The binder covered a patch of bacterial polynucleotide kinase made of one helix and the strands and loops beside it. The helix offered both charged and greasy side chains, while the neighboring surface was largely hydrophobic.

Target: MDGWIGVDLDGTLAHLGGYKGMDFIGSPITVMVNRVKRWLELGIRVKILTARVADDPDGHNKKVIEAYLKQHVGQVLEITCQKDMNMFELWDDRCVQVVKNTGLRVGEERRIHTREAAAR

Starting binder, a 66-residue miniprotein: GKFANLSEEEFKKEFKKYKKKNKKKFKKAMENGELEKEDFGEFKTEEDFDKEYDHGYQTRIMMFNQ

The predicted pose of the binder on its target:
Amino acid sequence: MDGWIGVDLDGTLAHLGGYKGMDFIGSPITVMVNRVKRWLELGIRVKILTARVADDPDGHNKKVIEAYLKQHVGQVLEITCQKDMNMFELWDDRCVQVVKNTGLRVGEERRIHTREAAAR
Amino acid sequence: GKFANLSEEEFKKEFKKYKKKNKKKFKKAMENGELEKEDFGEFKTEEDFDKEYDHGYQTRIMMFNQ
Repeated sequence: MDGWIGVDLDGTLAHLGGYKGMDFIGSPITVMVNRVKRWLELGIRVKILTARVADDPDGHNKKVIEAYLKQHVGQVLEITCQKDMNMFELWDDRCVQVVKNTGLRVGEERRIHTREAAAR
Repeated sequence: GKFANLSEEEFKKEFKKYKKKNKKKFKKAMENGELEKEDFGEFKTEEDFDKEYDHGYQTRIMMFNQ
């Protein structure tokens, strides 16, 4: 099974109150942790998609995250800073969802149609 | 997880039972005011419960088609 859900760490799975170094990860966000656990129970592949491992040559940041996952999710998950063609869904607090093939934010297409109708 | 080795048809059958069982637990916890105690604290309504479980179902079904 190649498809996976990407889940951001800071601000999505773990509380984020400000940057406190790579050795600190905030408390778990219970709603999101429970959601991830349910996905894993169903056999859904989940990866942590995080900038924390983008420059991590000795793997230290990865190990800190793995310990966090074992403690709060109950298992180690794959951790990456890169998406690939098999990521079919992203959960991230810093995401703006766009309507496919339009460049519009979800919701903007309705306002544009309303403006065009009014201009007639 | 325990559904990982099932065929698509086996998964559909077993998920239906799984959702039904958990929905009964959710409804009872909701009636008794025990949602947080039973780890359902993020759900306020049956619609919340259904949306969450149906998303998981459709996600797992999509992966059989990869």

Every structure and outcome described here was computed, and none was measured. Mutations always refer to the binder, and the starting sequence served as the current lead until another design ranked higher.

The first design combined E52P, Y57W, M63Q and Q66L. E52 had formed salt bridges with target R35 and R38, M63 had lain against target M1, I44 and F88, and the other two had made only glancing contact. It ranked far lower, with no reliable binding mode. Proline probably strained the second helix while removing a useful charge.

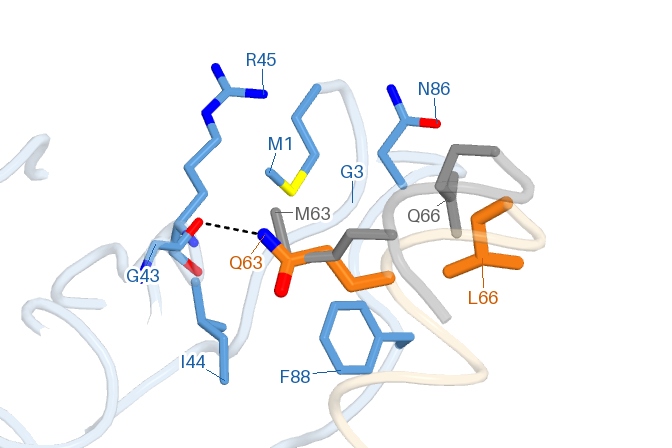
M63Q and Q66L near target M1, G3, I44 and F88, with old side chains gray, new ones orange and target residues blue. Only one of the repeated predictions is pictured each time, with dashes for its possible hydrogen bonds; the text goes by what most predictions agree on, which may be fewer bonds.

Next came E52K, T59F, M63I and Q66E, which altered three of the same positions plus T59, a neighbor of target I5, I44 and F88. The design underperformed badly in silico and could not be placed with confidence. A lysine facing two arginines was a plausible cause, though no mutation was isolated.

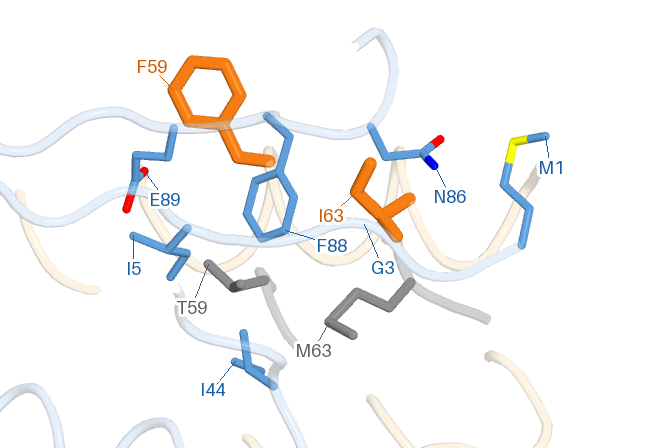
M63I and T59F near target I5, I44 and F88.

K2E, F15L and E42D followed. K2 had no lasting contact, F15 rested on target L42, and E42 met target V31 and paired with R38. This design ranked much lower. D42 kept both interactions, but L15 hardly reached target L42, suggesting that the larger ring had filled that space better.

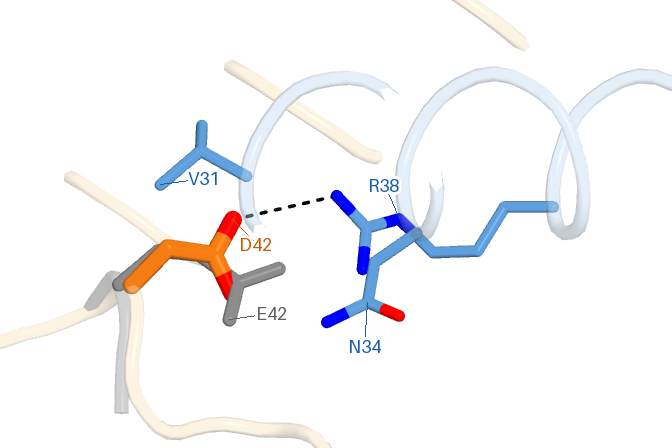
E42D with target V31, N34 and R38.

A4L and F43E changed loop residues that brushed target G43 and R38, respectively, while E52K and M63Q revisited the salt bridges and the hydrophobic contact. The set was predicted to destabilize the complex severely, and its pose was uncertain. Charge repulsion at position 52 was again a suspect.

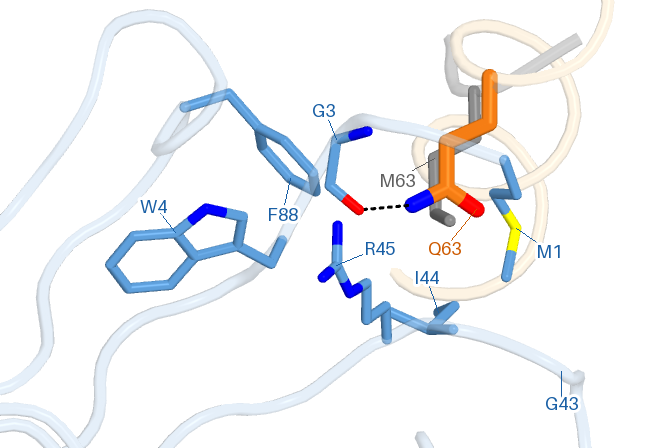
M63Q near target M1, I44 and F88.

Another design joined A4L and E42D to E52A, trimming the glutamate that had engaged both target arginines. It ranked lower. D42 still paired with target R38, but A52 made no steady contact. Removing the charge appeared less damaging than reversing it, although the accompanying mutations differed.

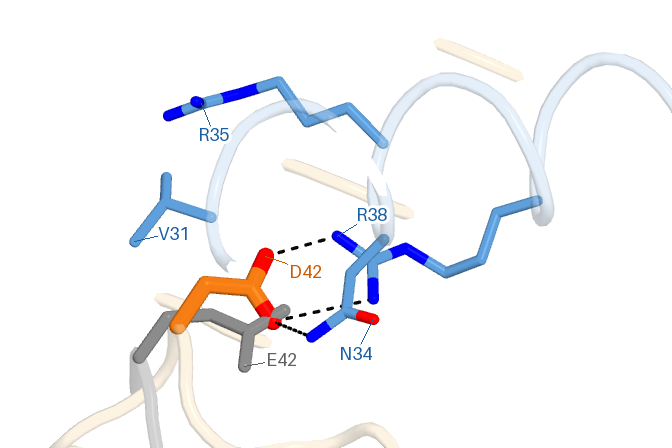
E42D beside target V31, R35 and R38.

E52W, G56V, T59L and M63W all placed bulky hydrophobic residues in the second helix, where G56 had lain close to target W39, L42 and I44 and the others had made firm contacts. The design fell far below the current lead, with no dependable pose. Crowding and the lost salt bridges may both have contributed.

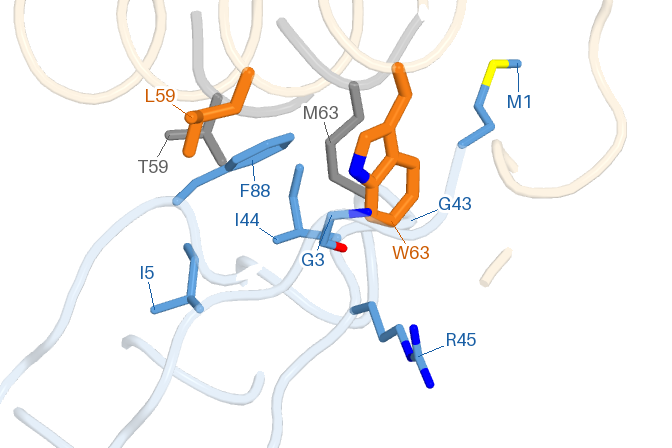
M63W and T59L near target I5, I44 and F88.

G1D, F43Q, H55Y and G56V were tested together. H55 had leaned on target W39 and hydrogen-bonded to E89, while the others made light contacts. The result underperformed in silico. Y55 kept those interactions and added target W91, and V56 met target L42, but binder E52, T59 and R60 each lost contact. The larger side chains may have nudged the helix out of position.

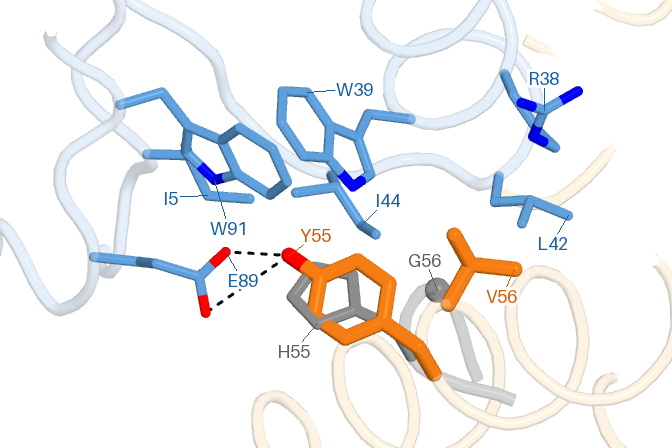
H55Y and G56V with target W39, L42, E89 and W91.

In the design carrying F11R, R60L and Q66T, the main contact at stake was R60, which hydrogen-bonded to the target L42 backbone and touched G43 and I44. F11 and Q66 were peripheral. The ranking was essentially unchanged, and the current lead stayed. L60 retained only target I44 and binder H55 lost its partners, but new contacts from T66 and hydrogen bonds to target N34 perhaps compensated.

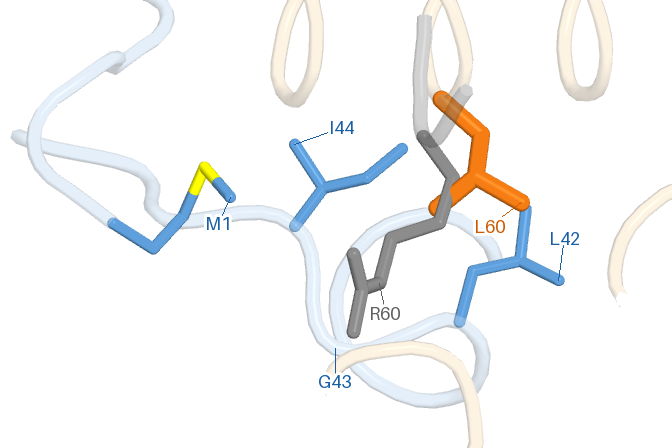
R60L beside target L42, G43 and I44.

F3W, F11H, T59I and R60E changed three residues in contact with target L42, F11 only faintly, along with the threonine beside target I5. The design ranked far lower. W3 gained a hydrogen bond to the target L42 backbone and I59 reached target W39 and E89, but E60 lost the arginine's hydrogen bond and H55 fitted less closely. These contacts did not explain the size of the drop.

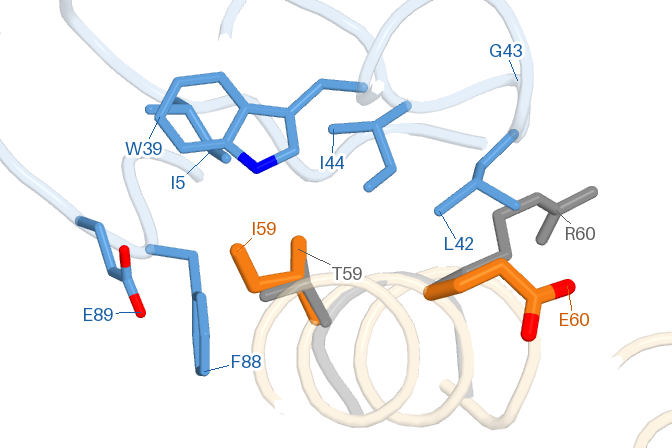
T59I and R60E with target I5, W39, I44 and E89.

M30K, E42G and M63I altered a residue away from the interface, a salt-bridge partner of target R38 and the methionine beside target F88. This design ranked higher and became the current lead, carrying all three forward. I63 held target I44 and F88, and binder F3 gained target E41. G42 gave up the salt bridge, which was evidently dispensable here; glycine may have relaxed the loop.

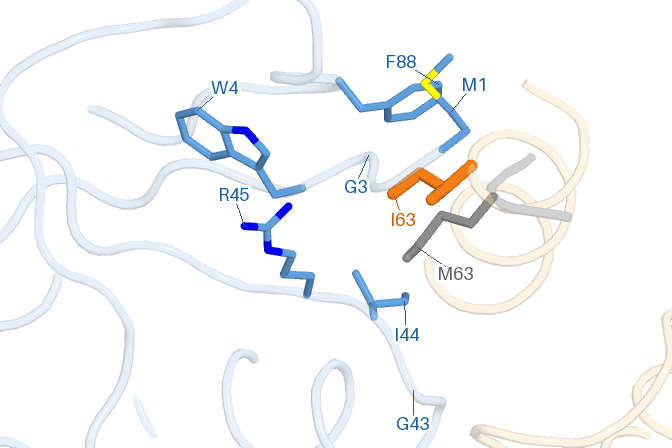
M63I with target M1, I44 and F88.

On this background, F15R, T59P and R60I replaced the ring on target L42, the threonine against target I44 and F88, and the hydrogen-bonding arginine. The mutations were predicted to destabilize the complex greatly, leaving no trustworthy pose. A proline within the helix and a charge against leucine were both likely liabilities.

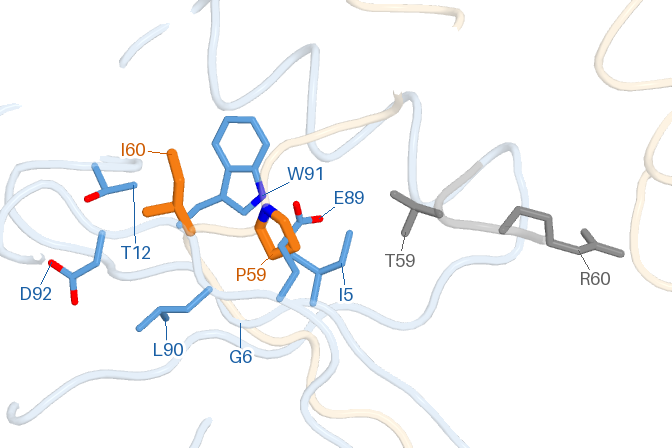
R60I and T59P, overlaid on the earlier design's pose, with target I5, E89 and W91.

G41W, R60L and F64S came next. G41 had skimmed target V31, R60 had bonded to the target L42 backbone, and F64 had no steady target contact. The design underperformed by a wide margin. W41 reached target T30 and V31, while L60 touched target L42 and I44 without the hydrogen bond. Since R60L had been tolerated earlier, the other mutations or the new background may have mattered more.

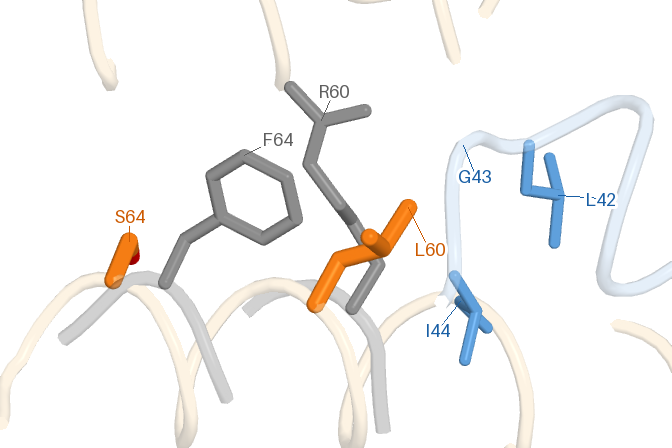
R60L and F64S near target L42, G43 and I44.

F15L, F43M and I63V changed residues facing target L42, R38 (faintly) and the I44 and F88 pair, respectively. The ranking dropped sharply. L15 again scarcely reached target L42, and V63 exchanged target I44 for M1. Shorter side chains probably filled these hydrophobic sites less well.

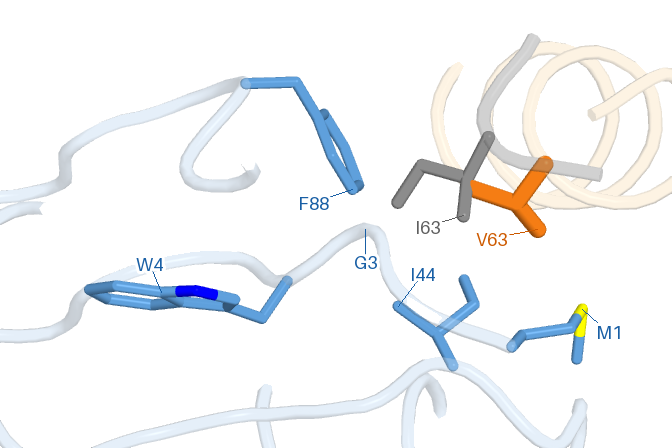
I63V with target M1, I44 and F88.

D39P, F43W and H55L replaced a neighbor of target N34, the light contact with target R38 and the histidine at target W39 and E89. This design ranked much lower. P39 made a backbone hydrogen bond to target N34 and W43 settled against target R38, but L55 touched only target W91. Leucine could not hydrogen-bond to E89, a plausible part of the cost.

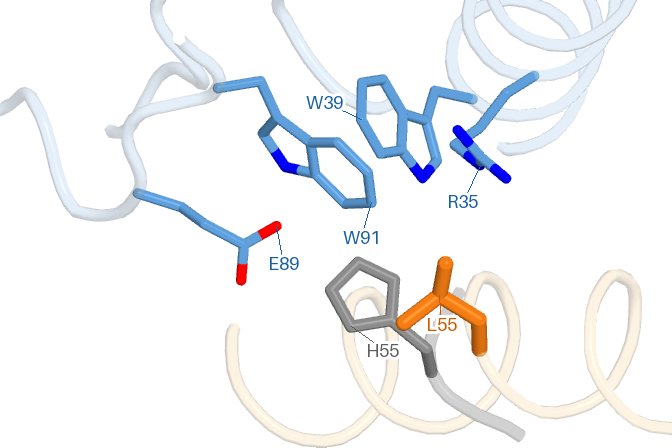
H55L with target W39, E89 and W91.

G1S, D39E, G41A and T59M were then combined. G1 had a backbone hydrogen bond with target L40, D39 and G41 lay by target N34 and V31, and T59 touched target I44 and F88. The design outperformed the current lead in silico and replaced it. S1 hydrogen-bonded to the backbone of target E41 and G43, E39 made only light contact, A41 met target T30, and M59 extended to target I5 and E89. Better reach toward the strands may have helped, though the credit could not be divided.

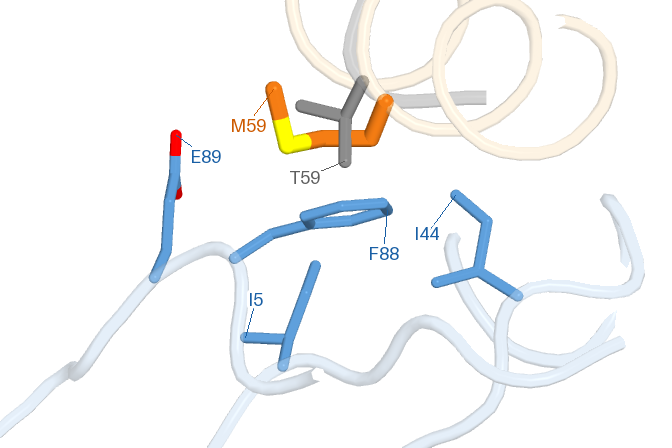
T59M with target I5, I44, F88 and E89.

G56A, M59F and Q66S changed the glycine near target L42, that new methionine, and a glutamine that now bonded to the target G3 backbone and touched F88. They were predicted to stabilize the complex, and all entered the current lead. F59 spanned target W4, I5, I44, F88 and E89, S66 kept F88, and A56 remained a light contact. The ring probably filled the hydrophobic patch while alanine steadied the helix. Phenylalanine's earlier poor showing here may therefore have reflected its companions, notably E52K.

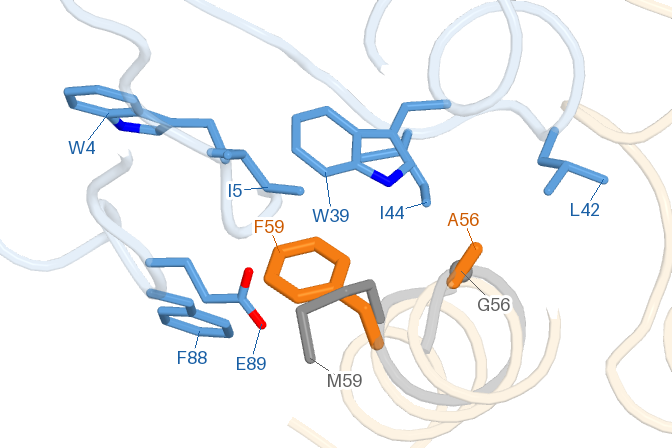
M59F and G56A with target W4, I5, I44, F88 and E89.

F15V, F59Y and M62H altered the ring on target L42, the newly placed phenylalanine and a methionine against target F88. The design ranked far lower. V15 made little contact, H62 kept target F88, and Y59 hydrogen-bonded to the target W4 backbone but lost E89. Shrinking position 15 was a recurring suspect, and added polarity on the hydrophobic patch may have compounded it.

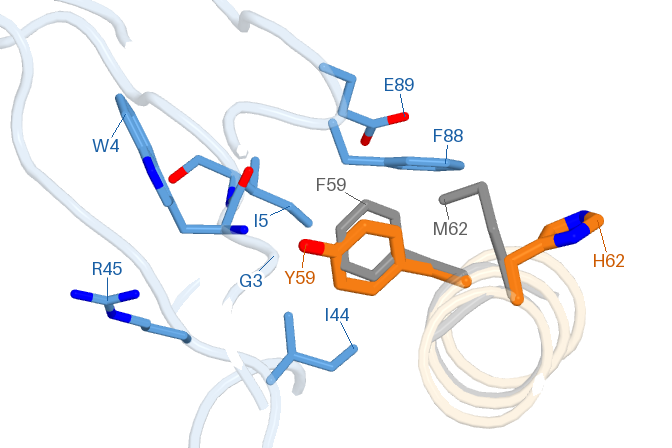
F59Y and M62H with target W4, I5, I44 and F88.

The best design overall thus carried G1S, M30K, D39E, G41A, E42G, G56A, T59F, M63I and Q66S. It ranked far higher than the start, with a confidently predicted interface.

Final sequence: SKFANLSEEEFKKEFKKYKKKNKKKFKKAKENGELEKEEFAGFKTEEDFDKEYDHAYQFRIMIFNS

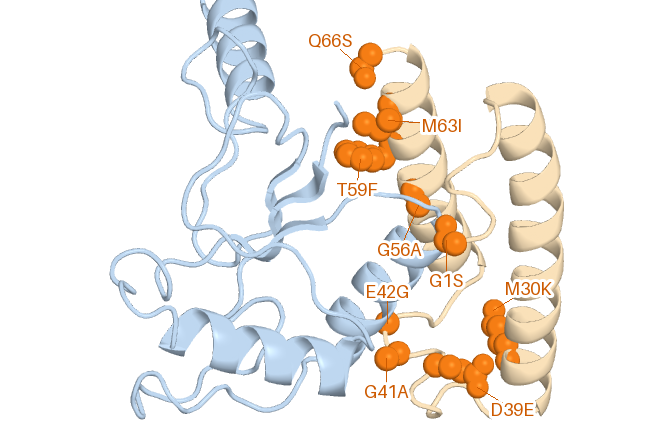
The final complex, with the target pale blue, the binder pale orange and side chains that differ from the start shown as orange spheres.

Although mutations were never tested singly, the predictions favored a consistent arrangement. Binder F3, F15 and Y18 surrounded target L42, with Y18 also hydrogen-bonding to target E41. Binder E52 supplied a negative charge for target R35 and R38, and H55 offered a polar ring to target W39 and E89. Binder F59, M62 and I63 gave hydrophobic cover to the patch around target I5, I44 and F88, while R60 bonded to the target backbone, a less clearly essential contact. Small residues suited binder positions 41, 42 and 56.

The predictions disfavored designs that removed or reversed the charge at 52, replaced the ring at 15, put valine at 56 or introduced proline into the second helix.